A nanobody against a 2Fe-2S domain protein

The target was a 2Fe-2S iron-sulfur cluster binding domain-containing protein from Actinomycetes: MAIVTVDPSGEEIYLPADQTVLGGLYAAGYAYTIGCRRGGCGVCKVDLLEGGVTYDHPVADDVLSREERQEGVCLTCRAVPDGDITVRFRSGSLRLVQPLLRSLNEKSRLQAAASAPQPKE

The starting nanobody, numbered sequentially along its chain, was: QVQLQESGGGLVQTGGSLRLSCKASGRTSSIARMAWSRQAPGKQREFVASISWILGRAYYSGSVKGRFTVSRDNAKETVYLQMNDLKPEDSAVYYCAAISLTYSESYYEYKFYWGRGTQVTVSS

Backbone model:
């Protein structure tokens, strides 16, 4: 499990274990701008500002270039957090579409915060 | 492995300035980004600032933007946090962190490493 913090807004979103960043945002009631369905908008890419991720499958260089990897760009549709992370969206916007899911996610986040913090690696 | 050592913490009065340093060692050629975070007593750890290693692109949390400046010296393998106009709410243990790009077989990942932290106390 992990807390994903969205910079600069400060939104803190609880992710269950083994959830991709994008999948977790959807489960918490958020969506990206709907009009970008063809992959050219960069909606899946964010700057990873803090924390680590793993990818569940290989990522091709034409999808995420070596230069982007060296700059810490994260492919949210494939990246699984390894502990808490902080991300900043490169383009597009995050829109709350399901407030009940957000409220449930906030309860889960607060319950997780009441227990011991995630240990350092 | 990347090891991180913070320094420069201390006691300072409201309105004052302090400069933190973080020396990286080990497999530093794989570092993609360096970051600062902080944790005050009774609060969760929060992001402060991040800087990309090669291009030097900096990002700041809203709470410190305009007051703090992150910078790096690649030759010394060191990142700095210049903290100006300090406020009592800036009091915390400040942690340096590194995001390291690693490869295994057919994929890559970002590994995250923490320092031990340095205490900053801002008195009113």
């Amino acid at each position: 499990m992990a807390i994903v913090t969205v910079d600069p807004s400060g939104e803190e979103i609880y992710l269950p274990a083994d959830q991709t960043v994008l999948g977790g945002l959807y489960a918490a009631g958020y969506a990206y701008t709907i009009g970008c369905r063809r992959g050219g908008c960069g909606v899946c890419k964010v700057d990873l500002l803090e924390g680590g991720v793993t990818y569940d499958h290989p990522v091709a260089d034409d999808v995420l270039s070596r230069e982007e990897r060296q700059e810490g760009v994260c492919l949210t549709c494939r990246a699984v957090p390894d502990g808490d992370i902080t991300v900043r969206f490169r383009s597009g916007s995050l829109r709350l579409v399901q407030p009940l899911l957000r409220s449930l996610n906030e309860k889960s986040r607060l319950q997780a915060a009441a227990s011991a913090p995630q240990p350092k690696e | 492995q990347v090891q991180l050592q913070e320094s420069g913490g201390g006691l300072v009065q409201t309105g004052g300035s302090l400069r933190l340093s973080c020396k990286a060692s080990g497999r530093t050629s794989s570092i993609a980004r360096m970051a600062w975070s902080r944790q005050a007593p009774g609060k969760q750890r929060e992001f402060v600032a991040s800087i990309s290693w090669i291009l030097g692109r900096a990002y700041y949390s809203g709470s410190v933007k305009g007051r703090f400046t992150v910078s790096r010296d690649n030759a010394k393998e060191t990142v700095y946090l210049q903290m100006n106009d300090l406020k009592p709410e800036d009091s915390a243990v400040y942690y340096c962190a590194a995001i390291s790009l690693t490869y295994s077989e057919s994929y890559y990942e970002y590994k995250f490493y923490w320092g031990r932290g340095t205490q900053v106390t801002v008195s009113s």

Nothing here was measured, and every structure and outcome is a computed prediction.

The first variant combined A35K in CDR1 with E109K in CDR3, and with both included it was predicted to bind far less well than the starting design, which remained the template. Ala35 had only grazed target Leu49, and Glu109 had rested against target Thr54. The variant could not be placed reliably on the target. A long, charged lysine may have found no room at position 35, but neither substitution was tested alone.

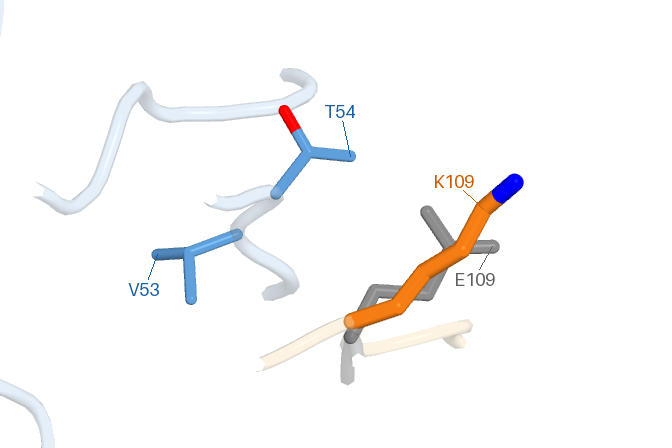
E109K near target Val53 and Thr54, overlaid on the earlier pose, with the old side chain gray, the new one orange and target residues blue. In every panel, a dashed line is a polar contact in that particular model; the discussion ignores those that don't recur across predictions.

The F112P variant, altered in CDR3, showed better predicted binding and became the template. Phe112 had lain against target Glu50 and Gly51. Proline instead met target Gly51 and Gly52, while the binder's framework Trp114 gained contact with Glu50. Glycines leave the backbone exposed, and a compact ring probably fitted that surface better than a projecting phenyl group.

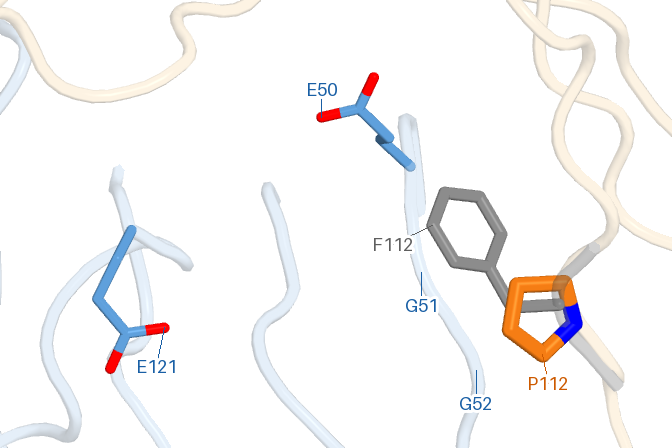
F112P beside target Glu50, Gly51 and Gly52.

With S50L in CDR2, the modelled complex seemed much more loosely bound, and the substitution was dropped. Ser50 had made only glancing contact with target Leu49, yet leucine left no dependable binding arrangement. Although pairing two leucines might seem attractive, the site probably had space for only a small side chain.

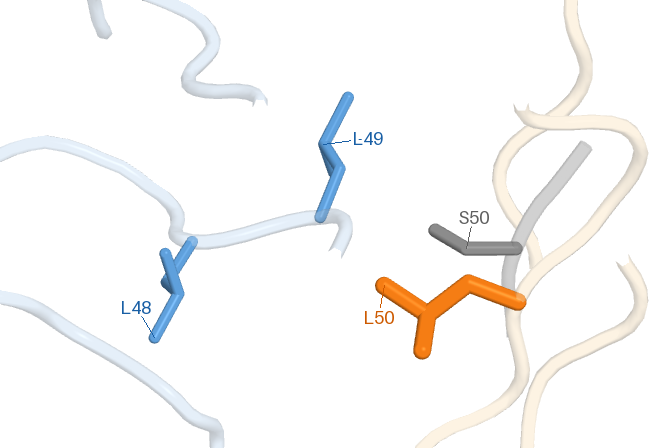
S50L beside target Leu48 and Leu49.

The CDR3 substitution Y108F looked like an improvement in the predictions and was carried forward. Tyr108 had nestled among target Tyr55, Val59, Leu64 and Arg69, forming a hydrogen bond to Tyr55. Phenylalanine gave up that bond but kept the same neighbors. In this largely nonpolar patch, the bond may not have repaid the cost of stripping water from the hydroxyl.

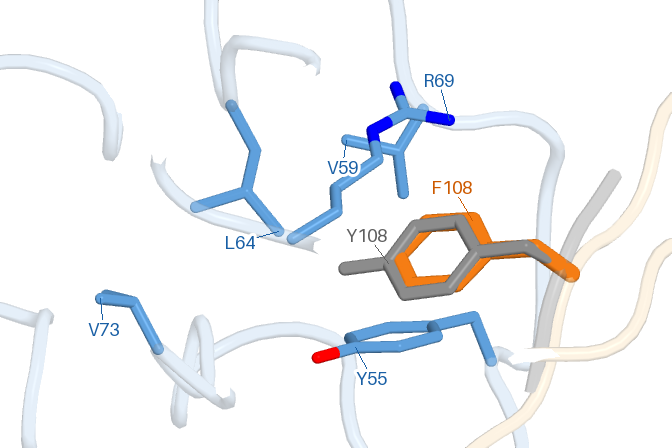
Y108F among target Tyr55, Val59, Leu64, Arg69 and Val73.

When it carried S52T in CDR2, the binder was expected to fall far short of the template, so serine stayed. Ser52 had hydrogen-bonded to target Glu71, which threonine scarcely reached. Binder Ala32 also lost contact with target Gln70, and new contacts elsewhere did not compensate. Threonine retains a hydroxyl, but its extra methyl may have turned that group away from the carboxylate.

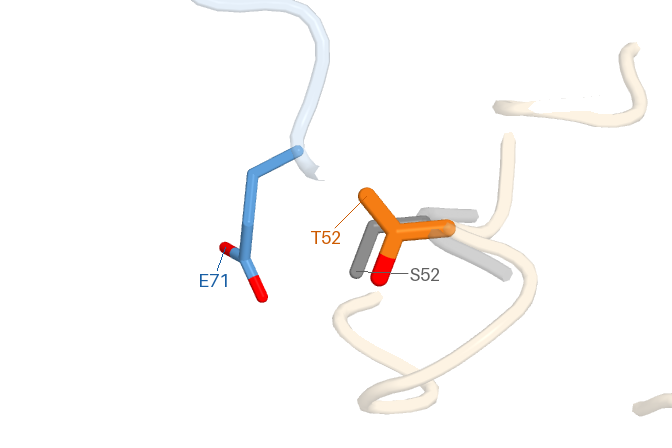
S52T beside target Glu71.

The variant pairing R33F in CDR1 with Y110S in CDR3 showed poorer predicted binding and was set aside. Arg33 had hydrogen-bonded to the target backbone at Glu71, and Tyr110 had done so at Val53, Arg69 and Val73. The binder now sat differently, with Phe33 against target Asp47 and Leu49, and Ser110 bonded to the target backbone at Leu48 and Gly51. The original bonds had probably helped to fix its orientation, though the two effects could not be separated.

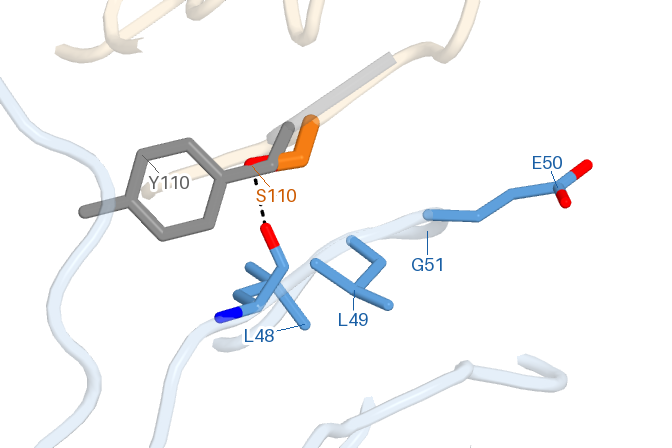
Y110S near target Leu48 through Gly51, with the old binder overlaid on the new pose.

With S52L in CDR2 and S106D in CDR3, the computed association seemed far weaker, and neither was kept. Ser52 had bonded to target Glu71 and Ser106 had touched target Pro58, but no trustworthy pose emerged for their replacements. A leucine side chain cannot donate a hydrogen bond, so the result was consistent with S52T, although the aspartate may also have contributed.

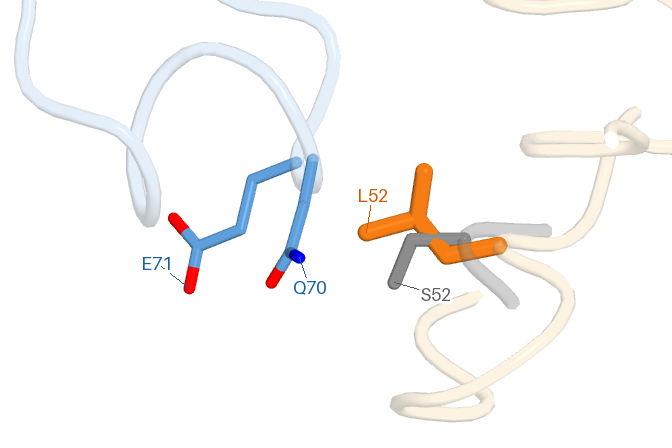
S52L near target Gln70 and Glu71.

L55K in CDR2 together with I99T in CDR3 looked like a step forward in predicted binding, and both entered the template. Lys55 preserved the leucine's backbone hydrogen bond and packing with target Glu71, while adding positive charge near an acidic helix. Ile99 had leaned on target Leu48, Leu49 and Glu50, whereas Thr99 hydrogen-bonded to the backbone of target Gly51. Binder Tyr110 also gained contact with target Gly52. Either substitution, or both, could have supplied the benefit.

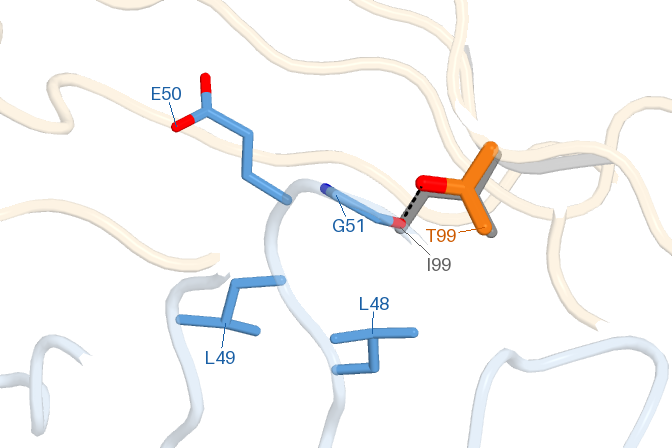
I99T beside target Leu48, Leu49, Glu50 and Gly51.

With Y110R included, the binder was predicted to underperform the template by a wide margin, and tyrosine was retained. Tyr110 had lain among target Leu48, Gly52, Val53, Arg69, Gly72 and Val73, secured by bonds to the target backbone. The arginine variant had no reliable placement. A flexible cation was probably ill suited to a site lined by nonpolar groups and another arginine.

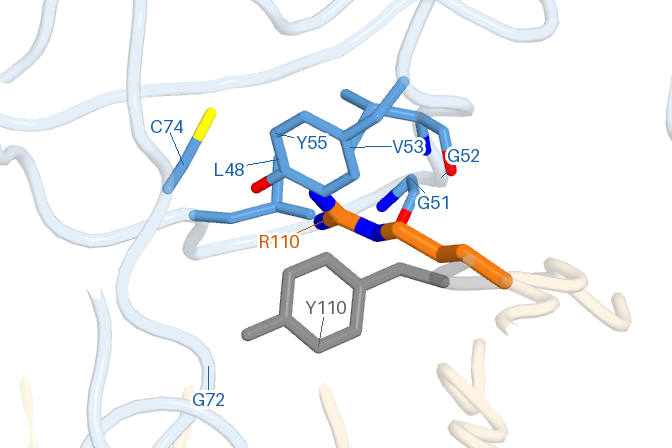
Y110R overlaid on the earlier pose, near target Leu48, Gly52, Val53 and Gly72.

The variant joining Y59K in CDR2 to Y110N showed much poorer computed binding and was discarded. Tyr59 had hydrogen-bonded to target Asp47 and touched target Leu49 and Arg88, while lysine offered only a salt bridge to Asp47. Asn110 kept the backbone bond to target Val53 but lost the contacts with target Arg69, Gly72 and Val73. Binder Ile31 and Arg33 lost hydrogen bonds too. Salt bridges, including a new one from binder Arg45 to target Glu50, apparently could not make up for these losses.

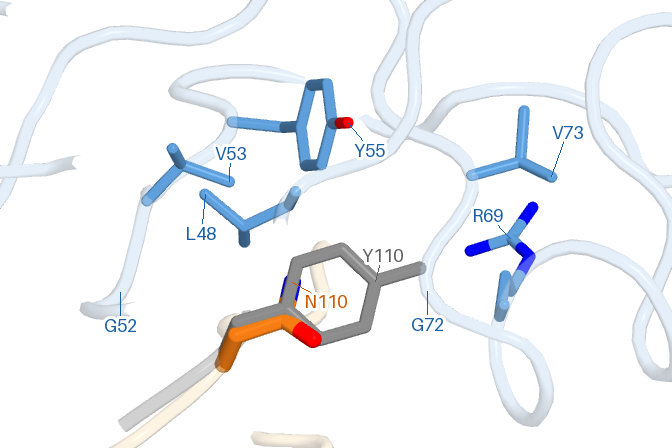
Y110N among target Leu48, Val53, Arg69, Gly72 and Val73.

With R33Y and S50V, the complex was modelled as far less tightly bound, leaving the template unchanged. Both original residues had touched target Leu49 and bonded to the target backbone, Arg33 at Leu48 and Glu71, and Ser50 at Leu49. No convincing arrangement was found for the variant. Valine lacks the serine hydroxyl and tyrosine cannot reproduce arginine's array of donors, so either might have been responsible.

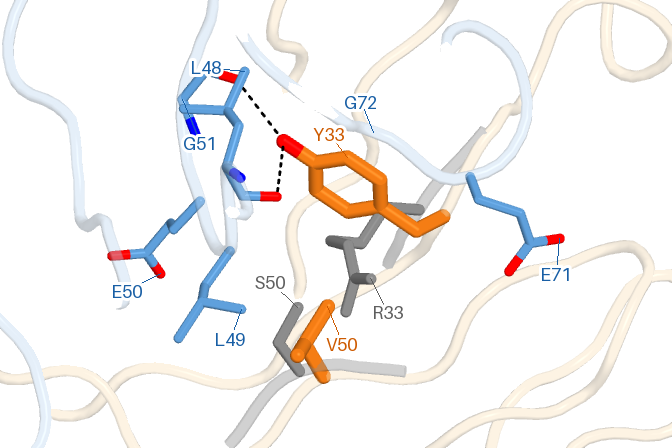
R33Y and S50V near target Leu48, Leu49, Glu50 and Glu71.

I31S in CDR1 combined with I54K in CDR2 looked like a large step backward in the predictions and was not adopted. Both isoleucines had engaged target Gln70, Ile31 through its backbone and Ile54 through packing. Ser31 made no lasting contact, and Lys54 merely brushed target Glu67, Gln70 and Glu71. Binder Arg33, Leu101 and Tyr107 also lost contacts, suggesting a wider disturbance. Nearby acidic residues did not guarantee the lysine a salt bridge.

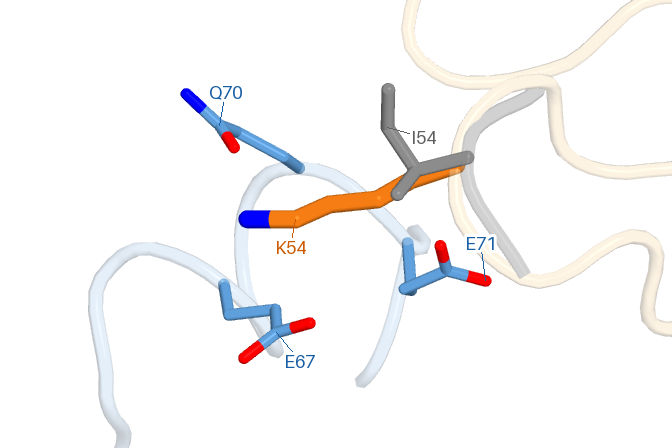
I54K near target Glu67, Gln70 and Glu71, with the old binder overlaid on the new pose.

Bearing Y103E in CDR3, the binder was expected to track the template closely, and the substitution was not taken up. Tyr103 had rested against target Arg66 and hydrogen-bonded to it. Glutamate formed salt bridges with target Arg66 and Arg69, while binder Ile31 lost its bond to target Gln70. The charge pairing may have roughly balanced the lost contacts and the cost of desolvation.

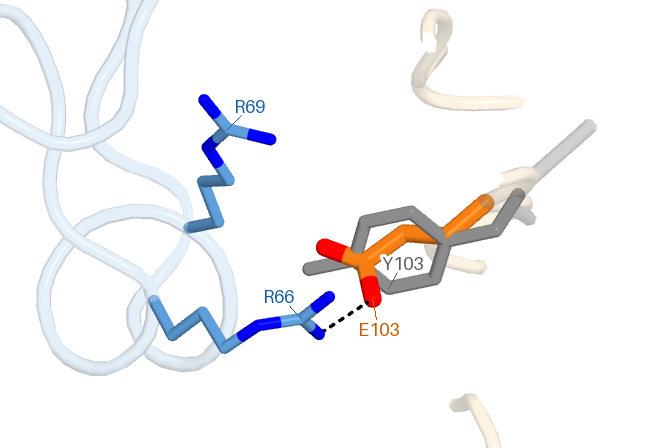
Y103E beside target Arg66 and Arg69.

The P112Y variant showed weaker predicted binding, so proline remained. Tyrosine kept the contact with target Gly51 but exchanged target Gly52 for packing and a hydrogen bond with target Glu50. That glutamate gained a salt bridge to binder Arg45 and lost its bond to binder Ser37. Like the original phenylalanine, a large aromatic group seemed to suit this spot less well than proline.

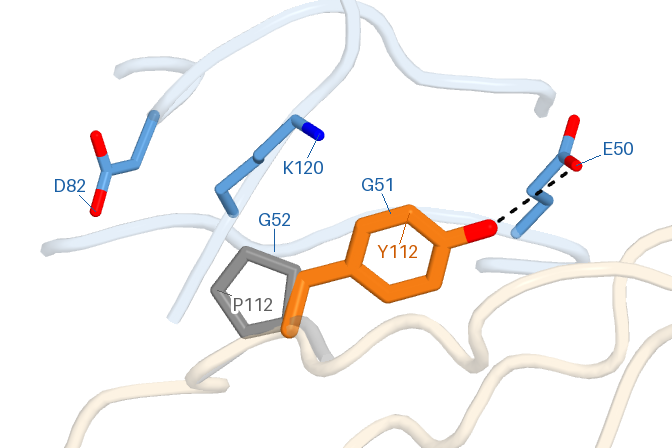
P112Y near target Glu50, Gly51, Gly52 and Asp82.

With S100V and Y110H, both in CDR3, the modelled complex seemed more tightly bound, and both were kept. Neither serine nor valine at position 100 held a steady target contact. His110 still packed against target Leu48 and Arg69 and bonded to the target backbone at Val53 and Arg69, but gave up the tyrosine's other contacts. The contacts therefore did not explain the gain. Histidine may have preserved the essential flat ring while valine steadied the loop, but neither was tested alone.

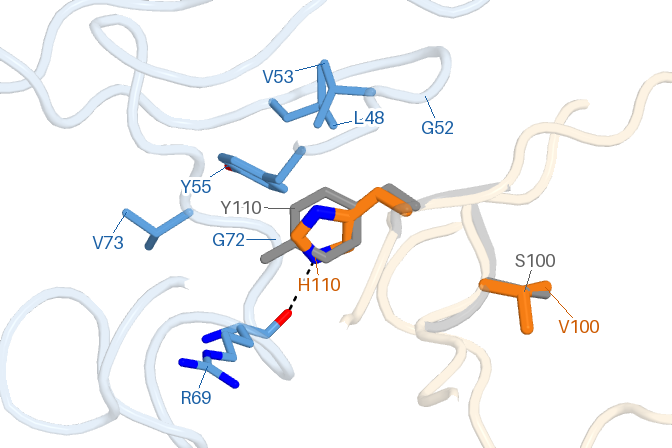
Y110H and S100V, shown with target Leu48, Val53, Arg69 and Val73.

This last variant was the best overall. It carried L55K, I99T, S100V, Y108F, Y110H and F112P, had a confidently modelled interface, and was predicted to bind far better than the starting design.

Its sequence was: QVQLQESGGGLVQTGGSLRLSCKASGRTSSIARMAWSRQAPGKQREFVASISWIKGRAYYSGSVKGRFTVSRDNAKETVYLQMNDLKPEDSAVYYCAATVLTYSESYFEHKPYWGRGTQVTVSS

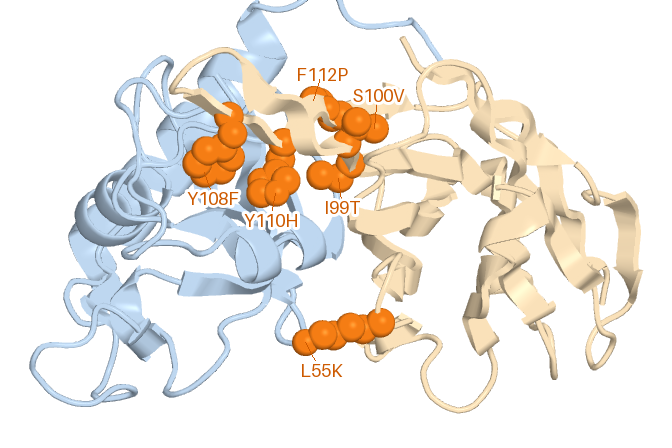
The whole final complex, with the target pale blue, the binder pale orange and side chains that differ from the start as orange spheres.

The predictions favored a binder that gripped the target's Asp47 to Val53 segment and its Arg66 to Glu71 helix together. In CDR1 and CDR2, this meant Arg33 and a small Ser50 bonding to the target backbone, Ser52 bonding to target Glu71, and Tyr59 covering target Leu49 and Arg88. Binder Ile31 and Ile54 held target Gln70, and Lys55 formed a salt bridge with target Glu67 in the final model. In CDR3, the preferences were a nonpolar ring at 108, a compact proline at 112 and an aromatic ring, histidine or tyrosine, at 110. Thr99 and Val100, like Lys55, were supported only as members of pairs.

The predictions argued against enlarging Ser50 or Ser52, returning a bulky aromatic group to 112, or placing arginine at 110. Paired substitutions that removed Arg33, the rings at 59 and 110 or the isoleucines at 31 and 54, or that put lysines at 35 and 109, also fared poorly. Close fit and bonds to the target backbone appeared to be better guides to predicted binding than added salt bridges alone.